Side-chain preferences of a nanobody against an ABM domain-containing protein

This site on an ABM domain-containing protein poses a mixed chemical problem. Across helix, loop and strand, nonpolar side chains sit beside serines, a histidine, a glutamine and an aspartate. A binder has to cover the greasy surface while leaving the polar groups either a partner or access to water.

The target sequence is: MTEAVEITTFQLAHGLTMKDFIKANKDINIWLKSQKGFVSRRICERDDGSILDMLIWKSAEDGRRAASGIVTEMAGSPVHAAINQSTVDWTISAVHHTMDG

The starting binder, a nanobody of 124 residues, is: EVQLVESGGGVVQPGRSLRLSCAASGFTFKNSVMHWVRQAPGKGLEWIGNIFFFGAAQYNPSLKSLVTISRDDSTNTLYLQMNSLRAEDTAIYYCAKSDIFFVDPDDFGTLDYWGKGTLVTVSS

The predicted pose of the binder on its target:
């Protein structure tokens, strides 16, 4: 199976900070650890203040299944109110090359 | 400008299937949450379901077994597949776009953009 990278970029809801967003992800991070194929997550703030949220999955199918679970199993999470939905860009891509440090 | 144009409506016999399309333009379709809503004669609006940009769909529980929502991001097209059609499925079917993640099935004020609708008539 080929690993996949899930990248989501968005603006936070008005008035929220990176620290607020990290707090809103407490339940999501616990849930992610139990998801088949979860490898790692990196949450970044870009120069314009937008968020880049990167997840590594063992397969693209695992990532898509978890993305569906975010809006079903985790529909009650505070994370959803922290995201300005109209600004979301979501992709998931197969990894063609890995080099570890 | 956001534009939504539904097609595929018409007269269909009970028990048959029908697929409706919604052609979208004026926004980045692949990043959007899209919805289907219908209005039967003499009734209010009824939410059918939505589909998220990652492909997950949610459905009105009363319609869940009868409909499937899908999307094709390469053609900016939203689809509604309806099976085992009944006379009570006669309605104008609308596609709609929201700028928020979740829409209350009983509060359509959060659907910001609507198509003109396509009429489906189920009769023998």
């Amino acid at each position: 199976m080929t690993e996949a990278v899930e990248i989501t970029t968005f603006q936070l809801a008005h008035g929220l900070t990176m620290k607020d967003f990290i707090k809103a992800n407490k339940d999501i991070n616990i849930w992610l650890k139990s998801q088949k194929g979860f490898v790692s997550r990196r949450i970044c703030e870009r120069d314009d203040g937008s968020i880049l949220d990167m997840l590594i999955w063992k397969s693209a199918e695992d990532g898509r299944r978890a993305a569906s679970g975010i809006v079903t199993e985790m529909a009650g999470s505070p994370v959803h109110a922290a995201i300005n939905q109209s600004t979301v860009d979501w992709t998931i891509s197969a990894v063609h090359h890995t080099m570890d440090g | 400008e956001v534009q939504l144009v539904e097609s595929g409506g018409g007269v269909v016999q009970p028990g048959r299937s029908l697929r409706l399309s919604c052609a979208a333009s004026g926004f980045t379709f692949k990043n959007s949450v899209m919805h289907w809503v219908r209005q039967a004669p003499g009734k209010g609006l009824e939410w059918i379901g939505n589909i998220f940009f990652f492909g997950a769909a949610q459905y009105n529980p009363s319609l869940k077994s009868l409909v499937t929502i899908s999307r094709d991001d390469s053609t900016n097209t939203l689809y509604l597949q309806m099976n085992s059609l009944r006379a009570e499925d006669t309605a104008i079917y609308y596609c709609a776009k929201s700028d928020i993640f979740f829409v209350d099935p009983d509060d359509f004020g959060t659907l910001d953009y609507w198509g003109k609708g396509t009429l489906v008539t189920v009769s023998s």

Residues are numbered sequentially along each chain, without an antibody numbering scheme. All structures and effects on binding are computed estimates, and none has been tested by experiment.

At the start, the binder's CDR1 loop meets target V88 and D89 through K30 and N31. CDR2 sets three phenylalanines against a surface formed by target A67, S68, V71, V88 and W90, while CDR3 reaches target V71, H80, Q85 and S86. Each variant is made from, and compared with, the best design so far, called the reference. Mutations are always in the binder.

The first variant carries F101->Y in CDR3, where phenylalanine rests against target V71 and Q85. Predicted binding is stronger, and this becomes the reference. The tyrosine contacts target H80 and Q85, with a hydrogen bond to H80 and a backbone hydrogen bond with Q85. A ring with a polar tip probably suits this partly polar patch.

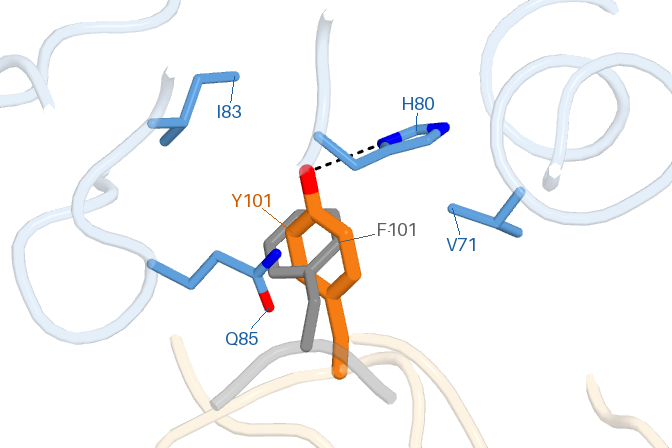
F101->Y beside target V71, H80, I83 and Q85, with the old side chain gray, the new one orange and target residues blue. Throughout, dashed lines are the polar contacts of just the one model drawn; the description keeps to bonds found in a majority of the models.

In CDR2, A56->L enlarges an alanine that touches S68 on a target helix. The modelled interaction gets stronger, and leucine is carried forward. It still meets S68, perhaps covering it more fully. Elsewhere, binder D99 picks up contact with target S86, while Y101 loses its packing and hydrogen bond with target H80, so the contacts give no simple account of the gain.

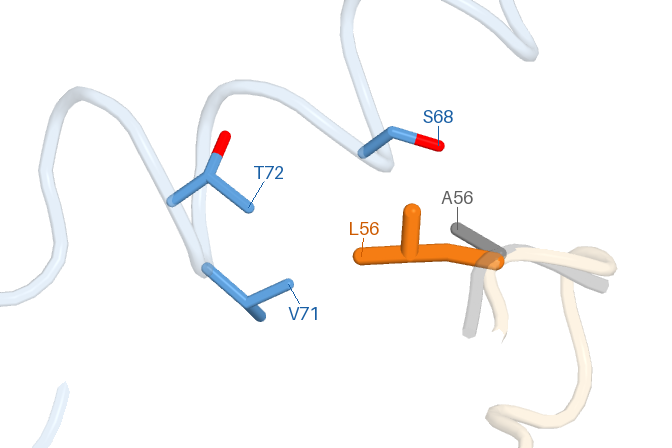
A56->L with target S68, V71 and T72.

F102->S puts a small hydroxyl side chain in place of a CDR3 ring that lies across target V71, A75 and H80. The mutation is predicted to be very harmful and is dropped. The binder can no longer be placed reliably on the target, plausibly because serine is too small and polar to cover this patch.

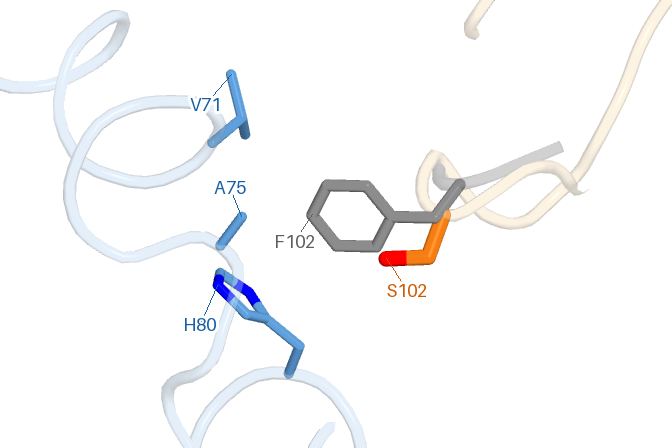
F102->S near target V71, A75 and H80.

F102->D replaces the same ring, against target V71, A75 and H80, with a carboxylate. Predicted binding is much weaker, so phenylalanine stays. No dependable bound arrangement emerges. Beyond the lost nonpolar surface, stripping water from a charge next to valine and alanine is likely to be costly.

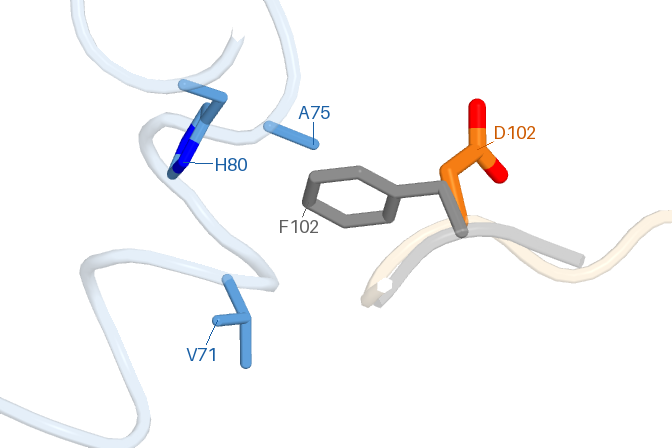
F102->D near target V71, A75 and H80.

The next variant combines K30->R, at the CDR1 lysine that forms a salt bridge with target D89, and F53->L, at a CDR2 ring resting on target W90. The modelled interaction gets far weaker, and neither is kept. The binder's placement becomes uncertain. Arginine retains the charge and leucine the nonpolar character, which suggests that shape matters along this target strand, though either mutation could be responsible.

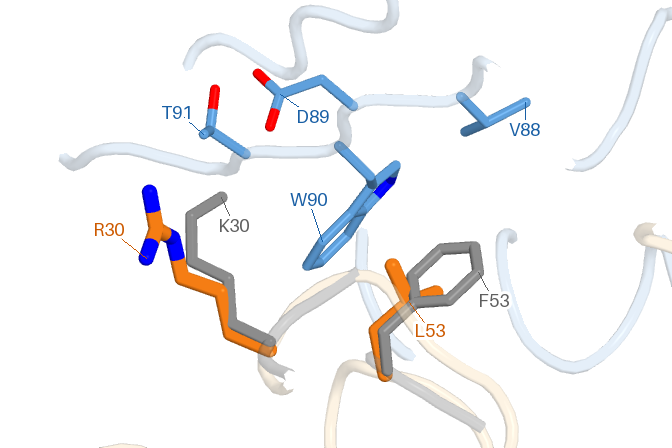
F53->L and K30->R, overlaid on the reference pose, with target V88, D89, W90 and T91.

F53->Q makes that partner of target W90 polar, while D99->V removes the charge from a CDR3 residue touching target S86. Together they are predicted to be very harmful, and the reference stands. There is no trustworthy complex to inspect. Losing the ring against the tryptophan is a reasonable explanation, but its effect cannot be separated from that of the valine.

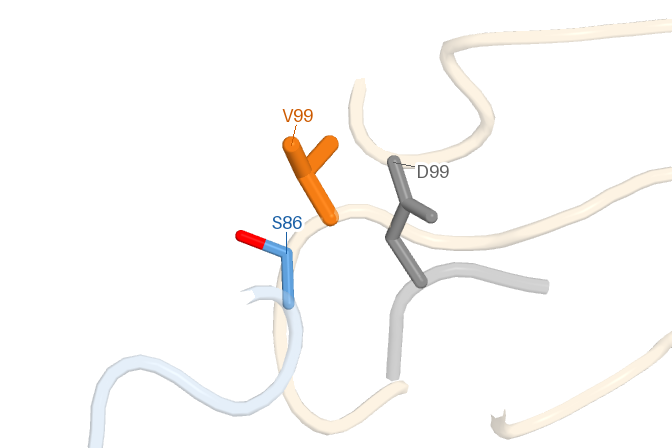
D99->V next to target S86.

F52->W enlarges a CDR2 ring that leans on target V71. This is predicted to be harmless but brings no clear benefit, so the reference keeps phenylalanine. Tryptophan touches the same valine and finds no further partner, suggesting that there is room for the larger ring but little for it to do.

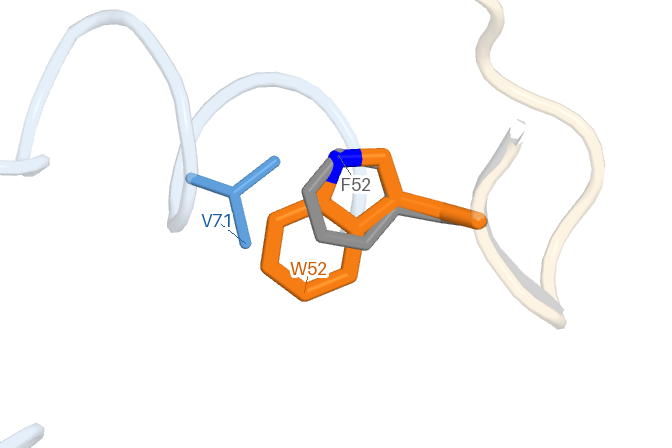
F52->W next to target V71.

F54->W makes the same exchange at a CDR2 ring that spans target A67, S68 and V71 on the helix and W90 on the strand. Predicted binding is far weaker, and the variant is set aside. The model offers no convincing docked position. A side chain with neighbors on both helix and strand probably has little space to grow.

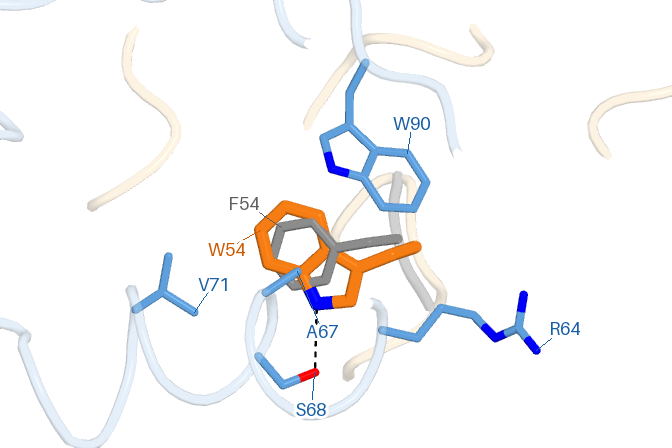
F54->W among target R64, A67, S68, V71 and W90.

L56->N exchanges the leucine against target S68 for an amide of similar size. The modelled interaction gets much weaker, and leucine remains. With the bound geometry unresolved, the cause can only be inferred: an amide may give up water beside this helix without finding hydrogen bonds to compensate.

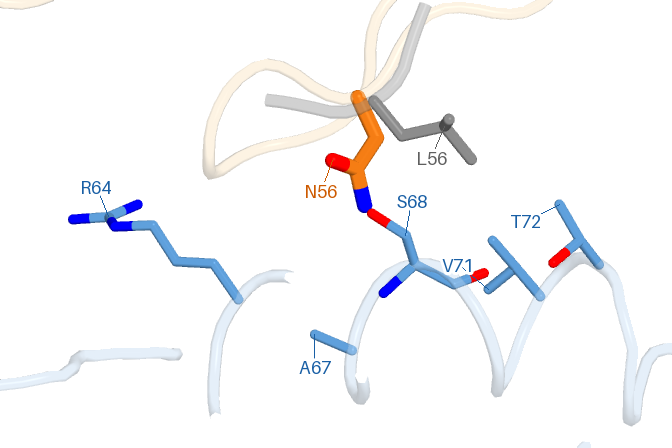
L56->N, overlaid on the reference pose, with target R64, A67, S68, V71 and T72.

F52->Y adds a hydroxyl to the CDR2 ring on target V71, and F102->L accompanies it at the CDR3 ring covering target V71, A75 and H80. The pair is predicted to be helpful, and both enter the reference. Y52 stays on V71. L102 keeps V71 and H80, leaves A75 and gains a backbone hydrogen bond with target Q85. Nearby, binder I100 now touches Q85, and Y101 meets V71 and recovers its hydrogen bond to H80, while D99 stops packing against target S86. Leucine may let CDR3 settle differently while preserving nonpolar cover, but neither mutation can be credited alone.

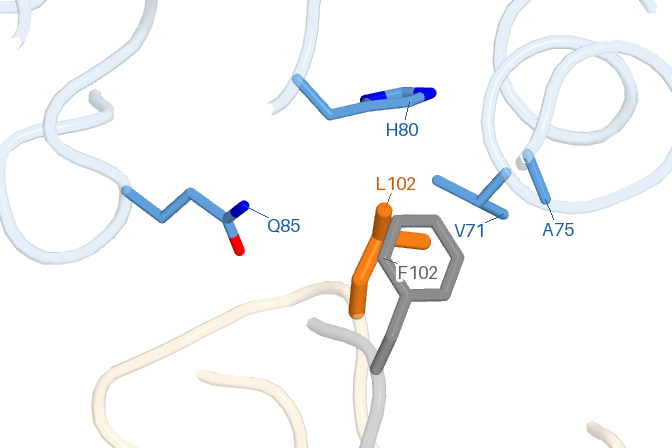
F102->L with target V71, A75, H80 and Q85.

Y52->E and Y101->V replace two tyrosines at once. The first touches target V71, and the second lies against target V71, H80, Q85 and V88, with hydrogen bonds to H80 and Q85. Predicted binding is much weaker, and both tyrosines stay. The complex is too uncertain to assign contacts. A charge beside V71 and a valine too short to reach H80 are both plausible causes.

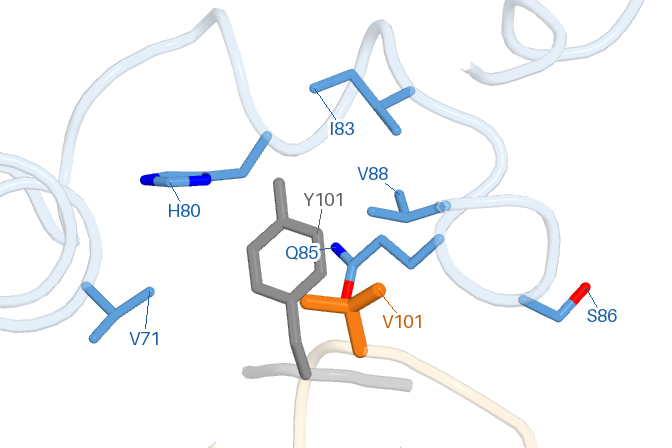
Y101->V, overlaid on the reference pose, with target V71, H80, I83, Q85, S86 and V88.

L56->A returns the residue against target S68 to its starting identity. Predicted binding is essentially unchanged, and the reference retains leucine. Alanine only grazes the serine. Since leucine outperforms alanine in the earlier comparison, its advantage seems to depend on the rest of the interface.

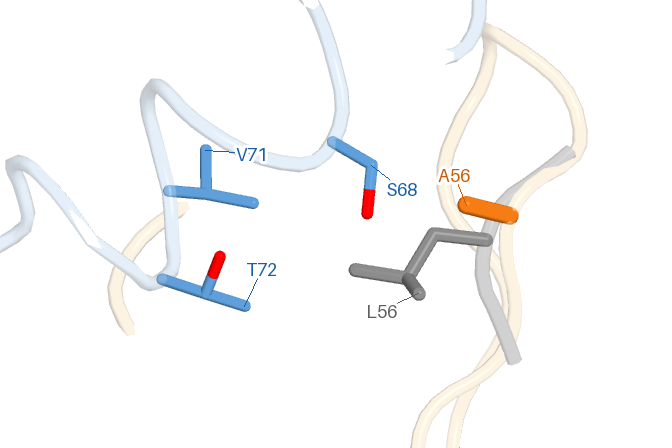
L56->A with target S68, V71 and T72.

Y101->H puts a smaller polar ring where tyrosine hydrogen bonds to target H80 and also contacts V71, Q85 and V88. The modelled interaction gets far weaker, so histidine is not adopted. It hydrogen bonds to Q85 and touches Q85 and V88, but no longer meets V71 or H80. Binder I100 and L102 also lose their links to Q85, although D99 regains packing against target S86. The shorter side chain apparently cannot span the patch.

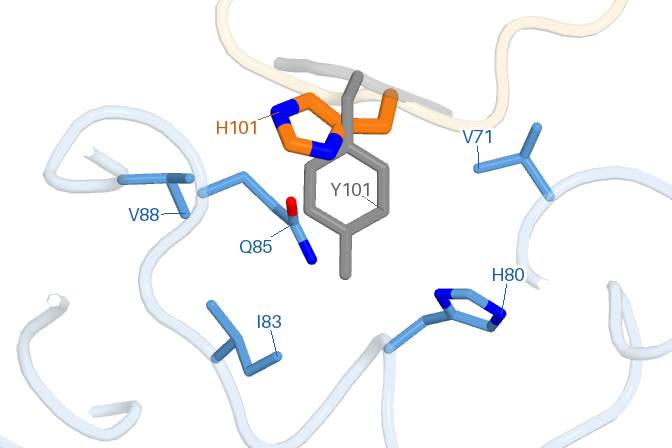
Y101->H among target V71, H80, I83, Q85 and V88.

Y52->F removes the hydroxyl from the ring on target V71, alongside D99->I at a residue whose backbone hydrogen bonds to that of target S86. The combination is predicted to be very harmful and is discarded. Both contacts persist, so they do not explain the loss. The hydroxyl or the aspartate might support loop shape or solvation.

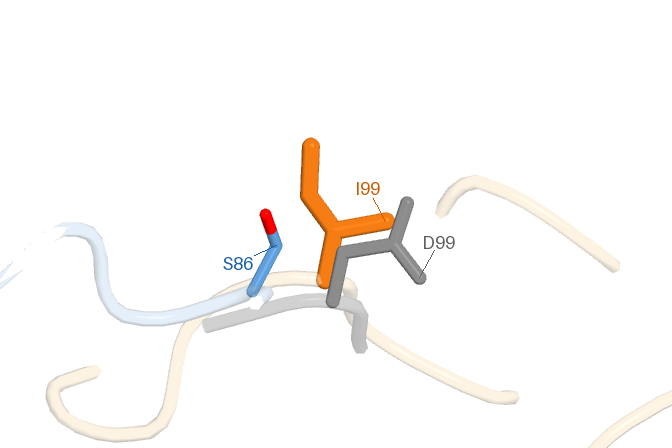
D99->I next to target S86.

K30->N takes away the charge paired with target D89, and Y101->S shortens the side chain that contacts target V71, H80, Q85 and V88. Predicted binding is far weaker, leaving the reference as it is. No reliable binding mode appears. Asparagine cannot form a salt bridge and serine lacks tyrosine's reach, so either or both may account for the result.

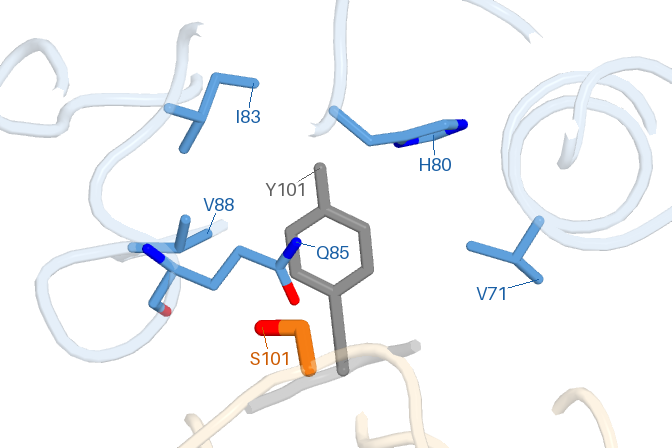
Y101->S, overlaid on the reference pose, with target V71, H80, I83, Q85 and V88.

F54->V places a small branched side chain where the ring meets target A67, S68, V71 and W90. The modelled interaction gets much weaker, and phenylalanine is retained. The binder's position is again poorly defined. Taken with the tryptophan variant, this suggests a space of rather specific size, which valine underfills and tryptophan crowds.

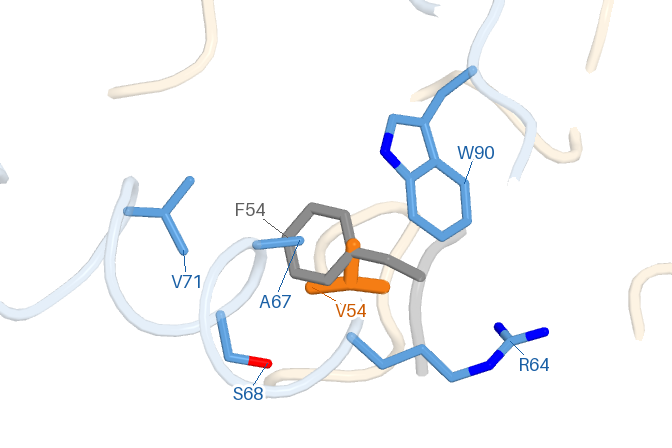
F54->V among target R64, A67, S68, V71 and W90.

L56->F introduces a ring at the contact with target S68, while I100->N makes the CDR3 residue against target Q85 polar. Predicted binding is stronger, and the variant becomes the reference. F56 extends along the target helix to touch V71 and T72 as well as S68. N100 still meets Q85, and binder N31 gains a hydrogen bond to target D89. Broader helix coverage may help, as may an amide beside glutamine, but their contributions are not separated.

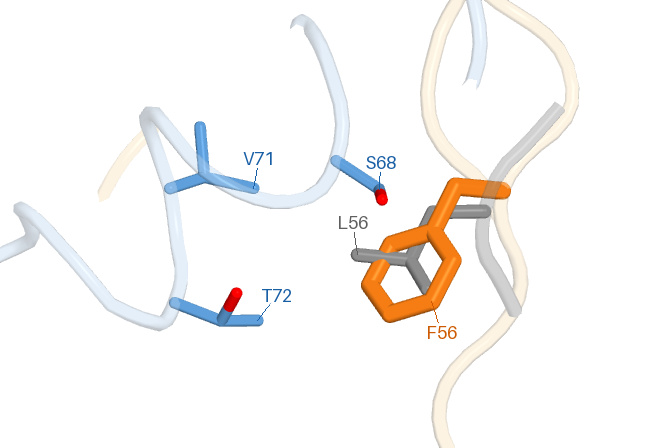
L56->F with target S68, V71 and T72.

Y52->V trades the ring on target V71 for a short aliphatic group. The mutation is predicted to be very harmful, and tyrosine stays. Valine makes no consistent contact with the target. In CDR3, Y101 loses target V88 and L102 loses its backbone hydrogen bond with target Q85, while D99 and L102 gain contact with target S86 and A75, respectively. Position 52 probably needs the reach of a ring.

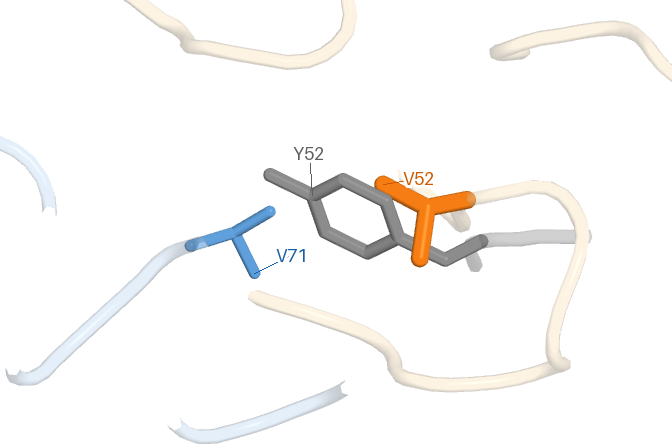
Y52->V next to target V71.

Y101->W enlarges the ring that contacts target V71, H80, Q85 and V88. Predicted binding is weaker, and the reference holds. Tryptophan preserves the hydrogen bonds with H80 and Q85 and packs against target I83, Q85 and V88, but no longer against V71 or H80. Binder N100 and L102 lose their interactions with Q85, while L102 gains target A75. The bulkier ring may shift its neighbors, and the H80 hydrogen bond alone seems insufficient.

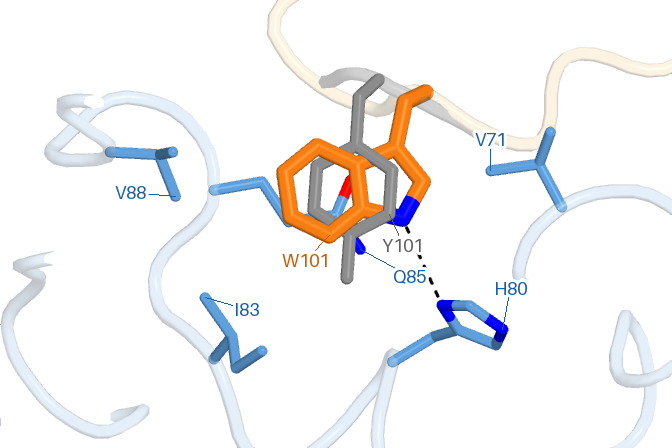
Y101->W among target V71, H80, I83, Q85 and V88.

The best design overall differs from the start by F52->Y, A56->F, I100->N, F101->Y and F102->L. Its predicted binding is far stronger than that of the starting nanobody, and its interface is modelled with confidence.

Its sequence is: EVQLVESGGGVVQPGRSLRLSCAASGFTFKNSVMHWVRQAPGKGLEWIGNIYFFGFAQYNPSLKSLVTISRDDSTNTLYLQMNSLRAEDTAIYYCAKSDNYLVDPDDFGTLDYWGKGTLVTVSS

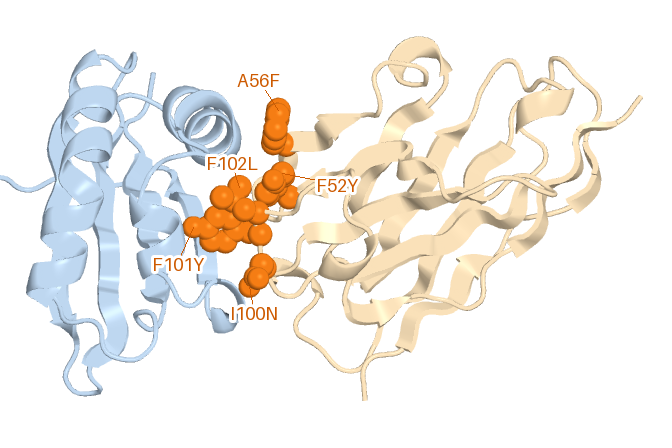
The whole final complex, with the target pale blue, the binder pale orange and side chains that differ from the start as orange spheres.

The predictions favor a binder that surrounds target V71 with aromatic and nonpolar side chains from positions 52, 54, 56, 101 and 102, and adds hydrogen bonds at target H80 and Q85. Binder position 54 prefers phenylalanine between the helix and target W90. Position 101 prefers tyrosine, which combines reach with a polar tip, over phenylalanine, histidine or tryptophan. Position 52 accepts several aromatic rings, and 102 accepts leucine or phenylalanine. Position 56 favors a nonpolar residue, with phenylalanine doing best in the company of N100.

Along the target strand, the models favor keeping binder K30 and N31 at D89 and F53 at W90. Binder D99 is also best left in place, although the evidence for K30, F53 and D99 comes only from paired mutations, and N31 is never varied. The predictions argue against serine or aspartate at 102, asparagine at 56, a short side chain at 52, and making 54 or 101 either larger or smaller.